Substitutions in an antibody Fv designed against a Pseudoalteromonas phosphohistidine phosphatase

A loop arginine was the most distinctive residue of the site on the target, a phosphohistidine phosphatase from Pseudoalteromonas: both variable domains of the starting antibody converged on it. All structures here were computed, and outcomes were assigned from predictions of the interface, not from measurements of affinity.

Target sequence: MALPEKIVLFRHAEKMTGNNPHLTDKGVKRAKKLAVMLAPYKPTSLFSTRYYRTQQTITPLAEHTKLTVLPYNPRELPAFAETLRSLSGTIVVAGHSNTTPELIALLSGHVTHISETEFDKVFVLTPTKTPNTLHWQLDRLSSN

Starting design: VH: QVQLQESGAEVMKPGASVKISCKATGYTFTNYYIEWMKQRPGGGLEYIGEIYTANGKAYYNEKFKGKATFTADTSSNTAYMQLSSLTSEDSAVYYCARYENLQLYWGQGTTLTVSS VL: DIELTQSPATLSVTPGDSVSLSCRASQSVEDFLHWYQQKSHEPPRLLIKYISDRASGIPSRFSGSGSGTDFTLSINSVETEDFGMYFCGQDFGRPITFGGGTKLEIK

Predicted complex (target, then binder):
């Protein structure tokens, strides 16, 4: 019954070095820009992996919208895609350069790519439903 | 303040089923996963699984498939865990918890004793 | 499943002693290793997240270290309120798993 109105996906912003790094100052500024950019979409669900960099990228939006950031396991993306397809409203998903393209493909069939030096790409999936067909329109935005 | 209130202690016979409740207050129930944990005497902690209250979808640790069943009732802001075909191995304290800000907030626990 | 092995099972110490608790994972959990304290008749309390980051309100005498598969919780100058059970837990993989615990008790 339920189907999302939109799914917005992006990788974490600029991060420091290390195993579970925090965002750089530049990354924090990008996270704040994402909140301003995406608040007009009136998100209803926010998801992030459990890494500091992804959490911190979506946290300004979570604060602005007063939503809780829910975790997902980046090593179980097919199950997470099922969860997303069962939700309503506008969903925002913070991920990584490898998991974000994989999740987009699982949801929509679109093939995308994010290089390790790119932090600005924002993907918006919008379903178009006919009686016998479900198609996902992909729009590409930038947080620059 | 967000609180999770679990149902009271249960004493059950082998072979029976029990349903443990976890009532949430002080937050929007459908914004959270509810986690379920088992702790046997002697301290061992086991993750049973979780339910996303917005859509009722559950994940179960393979060890507990067929034993535990999760439901959520959004009209009463209550999550439930049913344990079936009880044995003495099911005697434990059962916790519900909610995930927020990279940590778990736990209910007070429900003690289940299974004895003949 | 990722198995966490804690040692020792019990530590008997006098207040003021410094101690270390060990947790070893059967495979890498990256930084997704957390430490919990549990006192009698209470749910677990988060002490340390992501190996070394103290949770809010946790005294600085608690510290964590390690990487990948081998992790240590250190308590510098144990206080009387520190006695109880200590668990490591991982959420790198599903299912989430916990170690068997270390009991910290008064000598």
């Amino acid at each position: 019954m339920a189907l999302p109105e939109k799914i917005v996906l992006f990788r974490h912003a600029e991060k420091m070095t290390g195993n579970n790094p925090h965002l750089t100052d530049k990354g924090v500024k990008r996270a704040k820009k994402l909140a301003v950019m995406l608040a007009p979409y009136k998100p209803t669900s926010l998801f992030s992996t459990r890494y500091y960099r992804t959490q911190q990228t979506i946290t300004p939006l979570a604060e602005h919208t007063k939503l809780t950031v829910l975790p997902y396991n980046p090593r179980e993306l097919p199950a997470f895609a099922e969860t997303l397809r069962s939700l309503s409203g506008t969903i925002v998903v913070a991920g990584h350069s490898n998991t974000t393209p994989e999740l987009i493909a699982l949801l929509s069939g679109h093939v995308t790519h994010i290089s390790e030096t790119e932090f600005d790409k924002v993907f918006v999936l919008t379903p178009t439903k006919t009686p016998n067909t479900l198609h996902w329109q992909l729009d590409r935005l930038s947080s620059n | 303040q967000v609180q999770l209130q679990e149902s009271g202690a249960e004493v059950m016979k082998p072979g029976a089923s029990v349903k443990i409740s976890c009532k949430a207050t002080g937050y929007t129930f459908t914004n959270y996963y509810i986690e379920w944990m088992k702790q046997r005497p002697g301290g061992g902690l086991e993750y049973i699984g979780e339910i996303y209250t917005a859509n009722g979808k559950a994940y179960y640790n393979e060890k507990f498939k067929g034993k535990a069943t999760f439901t959520a009732d959004t009209s009463s802001n209550t999550a439930y865990m049913q344990l079936s075909s009880l044995t003495s191995e099911d005697s434990a304290v059962y916790y519900c918890a909610r995930y927020e800000n990279l940590q778990l907030y736990w209910g007070q626990g429900t003690t289940l004793t299974v004895s003949s | 499943d990722i198995e966490l092995t804690q040692s020792p099972a019990t530590l008997s110490v006098t207040p003021g002693d410094s101690v270390s608790l060990s947790c070893r994972a059967s495979q890498s959990v990256e930084d997704f290793l957390h430490w919990y304290q549990q006192k009698s008749h209470e749910p677990p309390r988060l002490l340390i997240k992501y190996i070394s980051d103290r949770a809010s309100g946790i005294p600085s005498r608690f510290s964590g270290s390690g990487s990948g598969t081998d992790f240590t919780l250190s308590i510098n100058s144990v206080e009387t309120e520190d006695f109880g059970m200590y668990f490591c837990g991982q959420d790198f993989g599903r299912p989430i798993t916990f170690g068997g615990g270390t009991k910290l008790e008064i000598k």

Numbering was sequential along each chain; residues marked VH or VL belonged to the antibody, and all others to the target. The arginine, Arg50, formed a salt bridge with VL Asp91 and lay against VH Tyr99, VH Leu102 and VL Phe32. Its neighbours, target Tyr51 and Tyr52, were hydrogen bonded to VL Glu30 and VL Asp53, respectively. VH Tyr33 and VH Tyr52 covered a largely apolar patch comprising Phe47, Leu70, Pro71, Thr83 and Leu87. Each step was compared with the best design so far, termed the parent sequence.

(1) Tyrosine in place of VH Phe29, together with glutamine in place of VH Glu100, was predicted to be strongly deleterious. VH Phe29 had made no persistent contact with the target, whereas VH Glu100 had rested against Thr68. The variant could not be placed reliably on the target, so its contacts offered no explanation, and both substitutions were discarded.

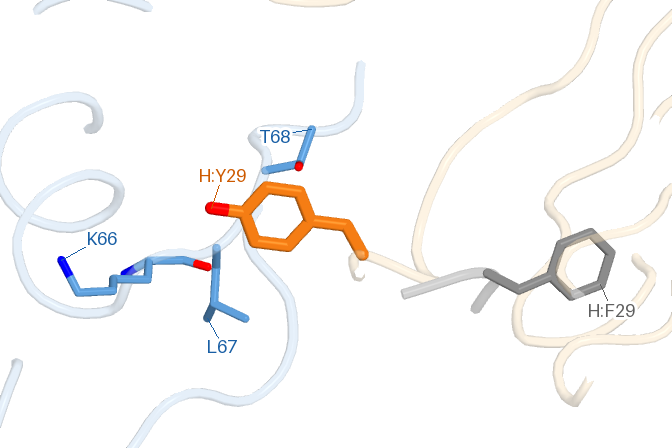
Tyrosine (orange) in place of VH Phe29 (gray), overlaid on the parent pose, with target Lys66, Leu67 and Thr68 (blue). Dashes in these pictures mark polar contacts in a single prediction; the text goes by what most predictions agree on, which may be fewer bonds.

(2) With phenylalanine in place of VH Tyr52 and arginine in place of VL Asp91, computed binding went down sharply. The tyrosine had covered the apolar patch and the aspartate had paired with Arg50, but the variant yielded no dependable model of the complex. Repulsion between the new arginine and Arg50 was a plausible cause, although neither substitution was isolated. The parent sequence was kept.

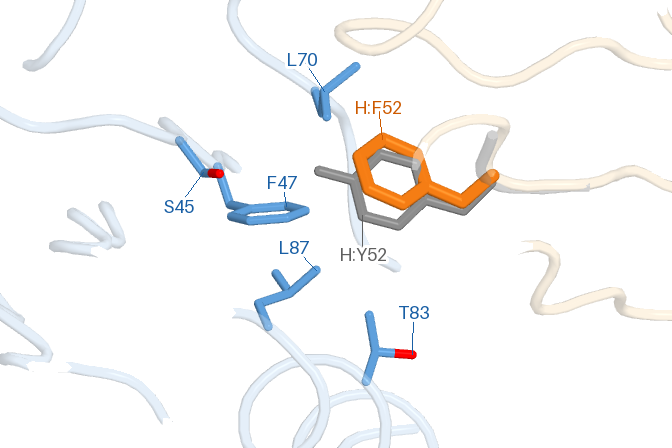
Phenylalanine in place of VH Tyr52, overlaid on the parent pose, with target Phe47, Leu70, Thr83 and Leu87.

(3) Glutamine in place of VH Glu100, now alone, was strongly disfavored by the calculation and was dropped. Again no reliable pose emerged, so this substitution could have sufficed for the loss in step 1. Contact with Thr68 did not explain such sensitivity to a side chain of similar shape; the charge may have supported the CDR-H3 conformation in this particular parent sequence.

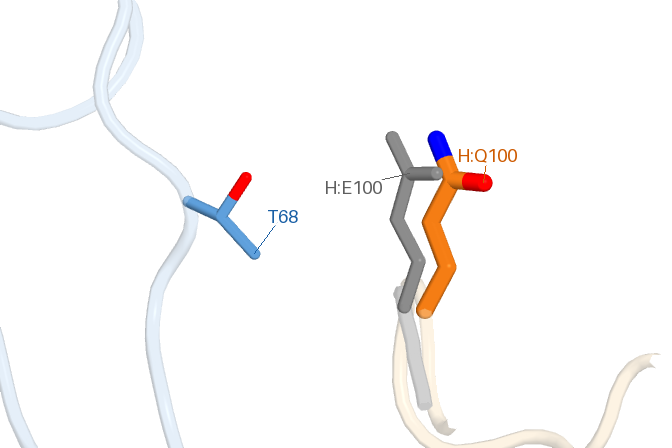
Glutamine in place of VH Glu100, overlaid on the parent pose, with target Thr68.

(4) Leucine in place of VH Tyr32, phenylalanine in place of VH Tyr52 and valine in place of VH Ala54 were together predicted to strengthen binding. VH Leu32 gave up the tyrosine's contact with Thr68 and only grazed Leu70. VH Phe52 retained Leu70, Thr83 and Leu87 but lost Phe47, while VH Val54, like the alanine, scarcely reached Leu87. Elsewhere, VH Tyr99 lost its hydrogen bond to Arg50 and its contact with Pro71. These losses did not account for the gain, which could not be assigned to any one substitution. All three were carried forward.

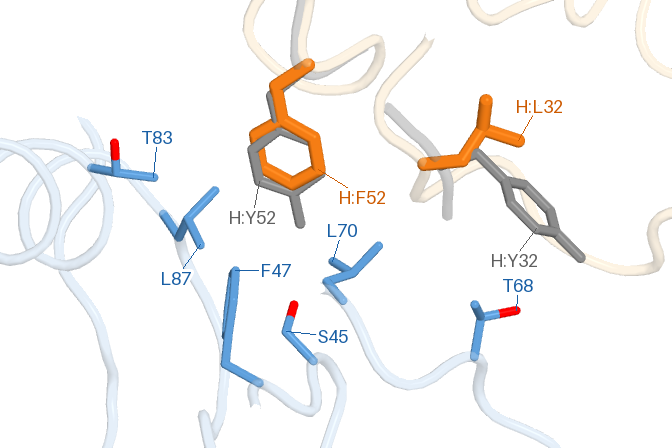
Phenylalanine in place of VH Tyr52 and leucine in place of VH Tyr32, with target Phe47, Thr68, Leu70, Thr83 and Leu87.

(5) Leucine in place of VH Lys57, glutamine in place of VL Asp31 and serine in place of the framework residue VL Lys49 were predicted to weaken binding. VH Leu57 settled against Thr83, which the lysine had only brushed. VL Gln31 lay against Asn19 and Asn20 but lacked the aspartate's hydrogen bond to the Asn20 backbone, and VL position 49 stayed in marginal contact with target Tyr52. The missing bond may have contributed, as may the separation of VH Tyr33 from Pro71. None was retained.

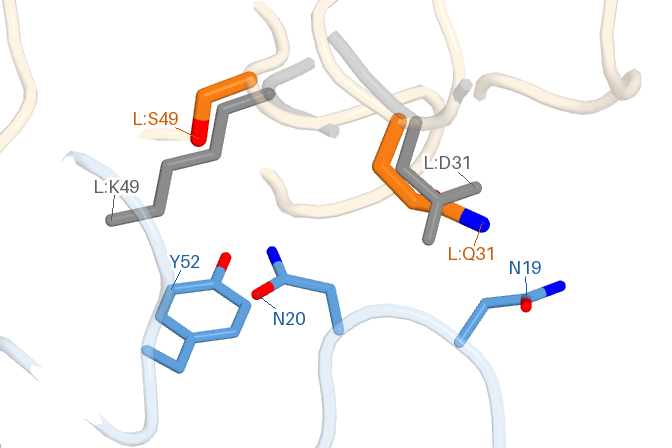
Glutamine in place of VL Asp31 and serine in place of VL Lys49, with target Asn19, Asn20 and Tyr52.

(6) Arginine in place of VH Lys57, in CDR-H2, was predicted to be neutral and was not adopted. The lysine had lightly touched the helical residues Glu82 and Thr83, whereas the arginine formed a salt bridge with Glu82. The cost of removing water from the charged groups possibly offset their attraction.

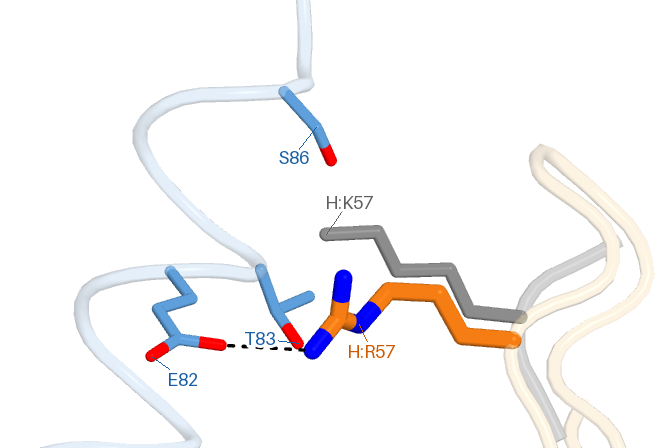
Arginine in place of VH Lys57, with target Glu82, Thr83 and Ser86.

(7) With tyrosine in place of VH Phe52 and asparagine in place of VL Tyr50, computed binding went up. The restored VH tyrosine regained Phe47. In CDR-L2, VL Asn50 remained against target Tyr52 and hydrogen bonded to it, replacing the former bond to the Arg50 backbone. VL Asp31 gained a hydrogen bond to Asn20, while VH Tyr33 lost Pro71. The two substitutions could not be credited separately, and both entered the parent sequence.

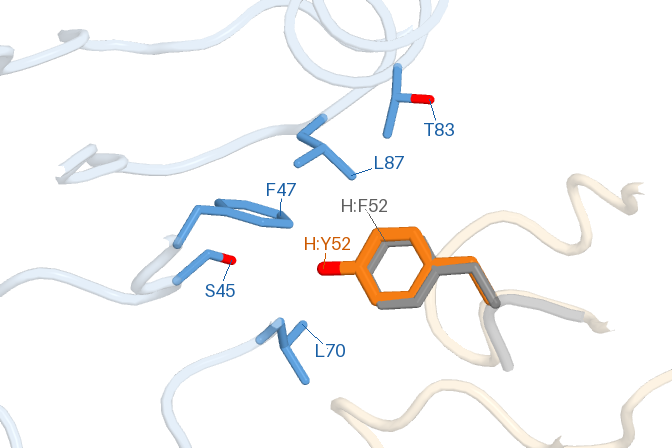
Tyrosine in place of VH Phe52, with target Phe47, Leu70, Thr83 and Leu87.

(8) Leucine in place of VH Tyr52 was predicted to be beneficial and was carried forward. The ring had pressed against Phe47, Leu70, Thr83 and Leu87; the leucine merely skimmed the last three. However, VH Asn55 gained a hydrogen bond to the Ser86 backbone, and VH Lys57 closed onto Glu82 and Thr83. The smaller side chain apparently let the rest of CDR-H2 fit the target helix better, outweighing its own lost contacts.

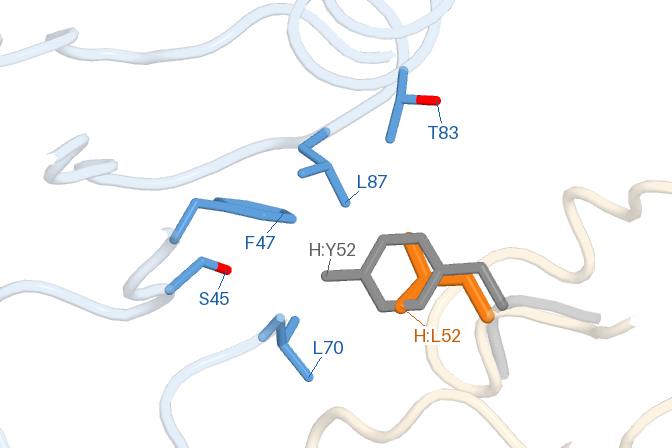
Leucine in place of VH Tyr52, with target Phe47, Leu70, Thr83 and Leu87.

(9) Arginine in place of VH Lys57, repeated in the new parent sequence, left computed binding essentially unchanged. It preserved the packing against Glu82 and Thr83, adding a salt bridge to the former and a hydrogen bond to the latter. As in step 6, the polar bonds may only have replaced interactions with water, and lysine was kept.

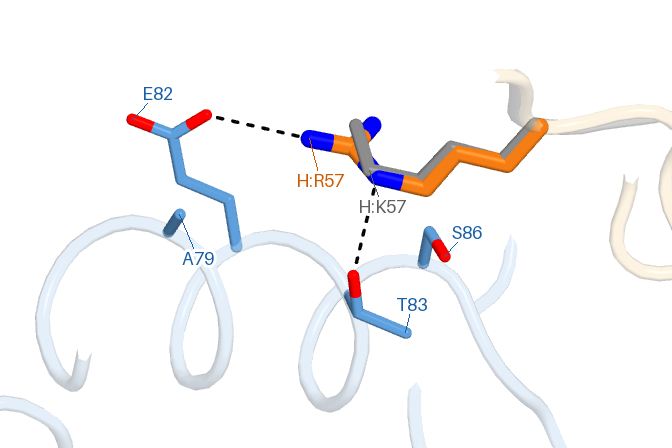
Arginine in place of VH Lys57, with target Ala79, Glu82, Thr83 and Ser86.

(10) Arginine in place of VH Lys57, glutamine in place of VH Glu100 and tyrosine in place of VL Asn50 were jointly predicted to be neutral. VH Arg57 added a hydrogen bond to Thr83, VL Tyr50 bonded to the Arg50 backbone instead of target Tyr52, and VL Asp31 lost a bond to Asn20. Neither side chain at VH position 100 engaged the target consistently, and the contrast with step 3 suggested that the glutamate's importance depended on the surrounding sequence. The parent sequence stood.

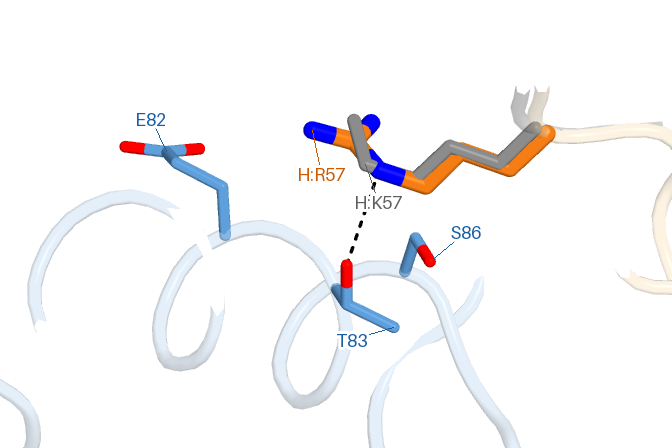
Arginine in place of VH Lys57, with target Glu82, Thr83 and Ser86.

(11) Glutamate in place of VL Asp91, in CDR-L3, was neither favored nor disfavored by the calculation. The longer acid maintained both the packing and the salt bridge with Arg50. VH Tyr99 recovered its hydrogen bond to that arginine, while VH Leu102 lost contact with target Tyr52. Charge thus seemed to matter more than length, and aspartate was retained.

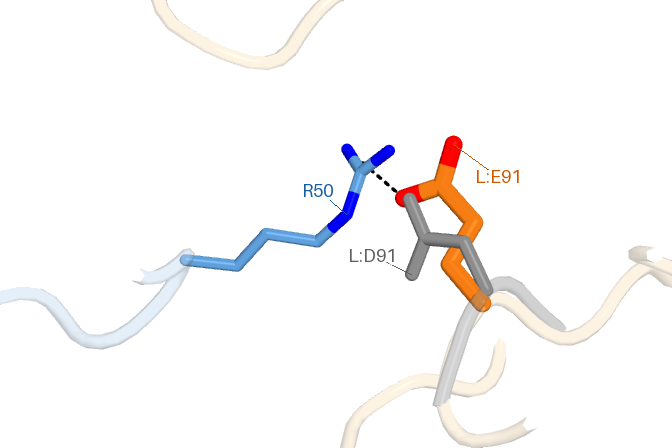
Glutamate in place of VL Asp91, with target Arg50.

(12) Tyrosine in place of VL Asn50, on its own, made no appreciable difference to computed binding and was not kept. Both residues lay against target Tyr52, but the hydrogen bond moved from that residue to the Arg50 backbone. VL Asp31 lost a bond to Asn20, and VH Tyr33 regained Pro71. The two arrangements appeared equivalent here, which cautioned against attributing the gain in step 7 to asparagine alone.

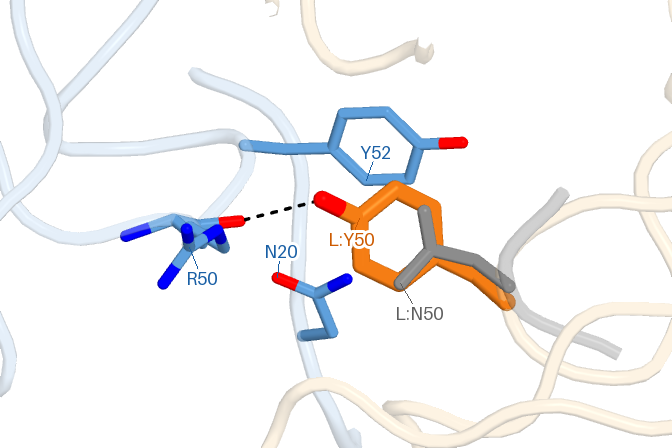
Tyrosine in place of VL Asn50, with target Asn20, Arg50 and Tyr52.

(13) Asparagine in place of VH Tyr33, in CDR-H1, was predicted to weaken binding greatly. The ring had rested on Leu70, whereas the short amide scarcely reached Leu70 or Pro71. VH Asn55 lost its bond to the Ser86 backbone, and VH Lys57 withdrew from Glu82. New packing of VH Val54 against Leu87 and a hydrogen bond from the VL Asp91 backbone to Arg50 did not compensate. The tyrosine, which was retained, probably both covered apolar surface and helped position CDR-H2.

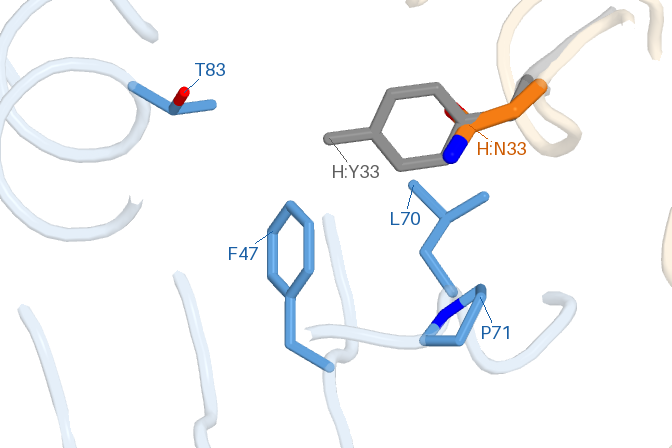
Asparagine in place of VH Tyr33, with target Phe47, Leu70, Pro71 and Thr83.

(14) With arginine in place of VH Lys57 and tyrosine in place of VL Asn50, computed binding stayed about level. The arginine again added a salt bridge to Glu82 and a hydrogen bond to Thr83; the tyrosine bonded to the Arg50 backbone rather than target Tyr52, and VL Asp31 lost a bond to Asn20. The individually neutral substitutions showed no sign of cooperating, and neither was adopted.

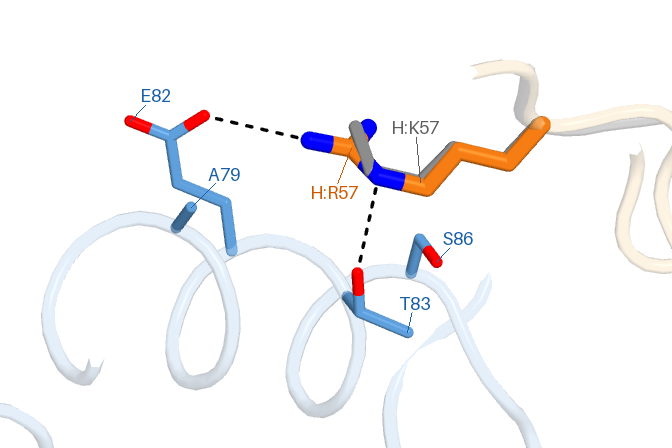
Arginine in place of VH Lys57, shown with target Ala79, Glu82, Thr83 and Ser86.

(15) Tyrosine in place of VH Leu52, combined with methionine in place of VH Leu104, was disfavored by the calculation and discarded. Where VH Leu52 had made only glancing contacts, the tyrosine lay against Phe47, Leu70 and Thr83 and hydrogen bonded to the Pro71 backbone. VH Asn55 gained Leu87 but lost its bond to the Ser86 backbone, and VH Lys57 lost Glu82. This partial reversal of step 8 suggested that the ring displaced CDR-H2. An indirect effect of VH position 104, where neither residue steadily touched the target, was not excluded.

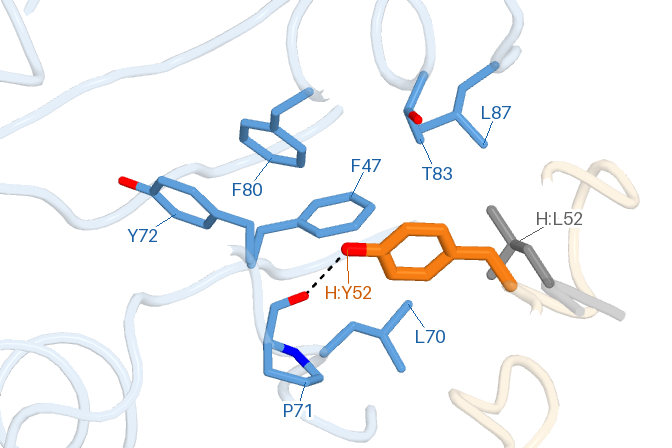
Tyrosine in place of VH Leu52, with target Phe47, Leu70, Pro71, Thr83 and Leu87.

The best design overall was that of step 8, with leucine in place of both VH Tyr32 and VH Tyr52, valine in place of VH Ala54 and asparagine in place of VL Tyr50. It was predicted to bind far better than the starting design, and its interface, in which VH Leu32 rested against Thr68, was modelled with confidence.

Final design: VH: QVQLQESGAEVMKPGASVKISCKATGYTFTNLYIEWMKQRPGGGLEYIGEILTVNGKAYYNEKFKGKATFTADTSSNTAYMQLSSLTSEDSAVYYCARYENLQLYWGQGTTLTVSS VL: DIELTQSPATLSVTPGDSVSLSCRASQSVEDFLHWYQQKSHEPPRLLIKNISDRASGIPSRFSGSGSGTDFTLSINSVETEDFGMYFCGQDFGRPITFGGGTKLEIK

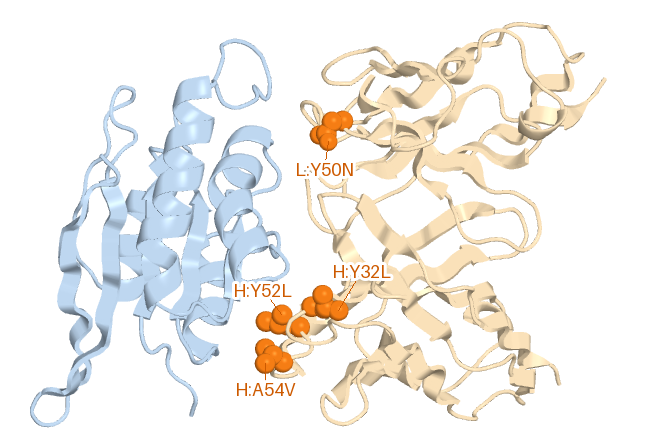
The whole final complex, with the target pale blue, the antibody pale orange and side chains differing from the start as orange spheres.

The predictions favored a binder that enclosed Arg50 with VH Tyr99, VH Leu102 and VL Phe32 and offered it an acid, either aspartate or glutamate, at VL position 91. Around this centre, polar side chains at VL positions 30, 31, 50 and 53 bonded to target Asn20, Tyr51 and Tyr52, VL Phe92 met Arg75, and VL Arg94 paired with Glu76, although most of these were never varied alone. At the apolar patch and helix, the predictions favored tyrosine at VH position 33 and the smaller leucine at VH position 52, with VH Asn55 and VH Lys57 reaching Ser86, Glu82 and Thr83. Arginine at VH position 57 and tyrosine at VL position 50 were tolerated without predicted gain. By the same calculations, the features to avoid were a short polar residue at VH position 33, a bulky tyrosine at VH position 52, probably a positive charge facing Arg50 and, in the starting sequence at least, loss of the charge on VH Glu100.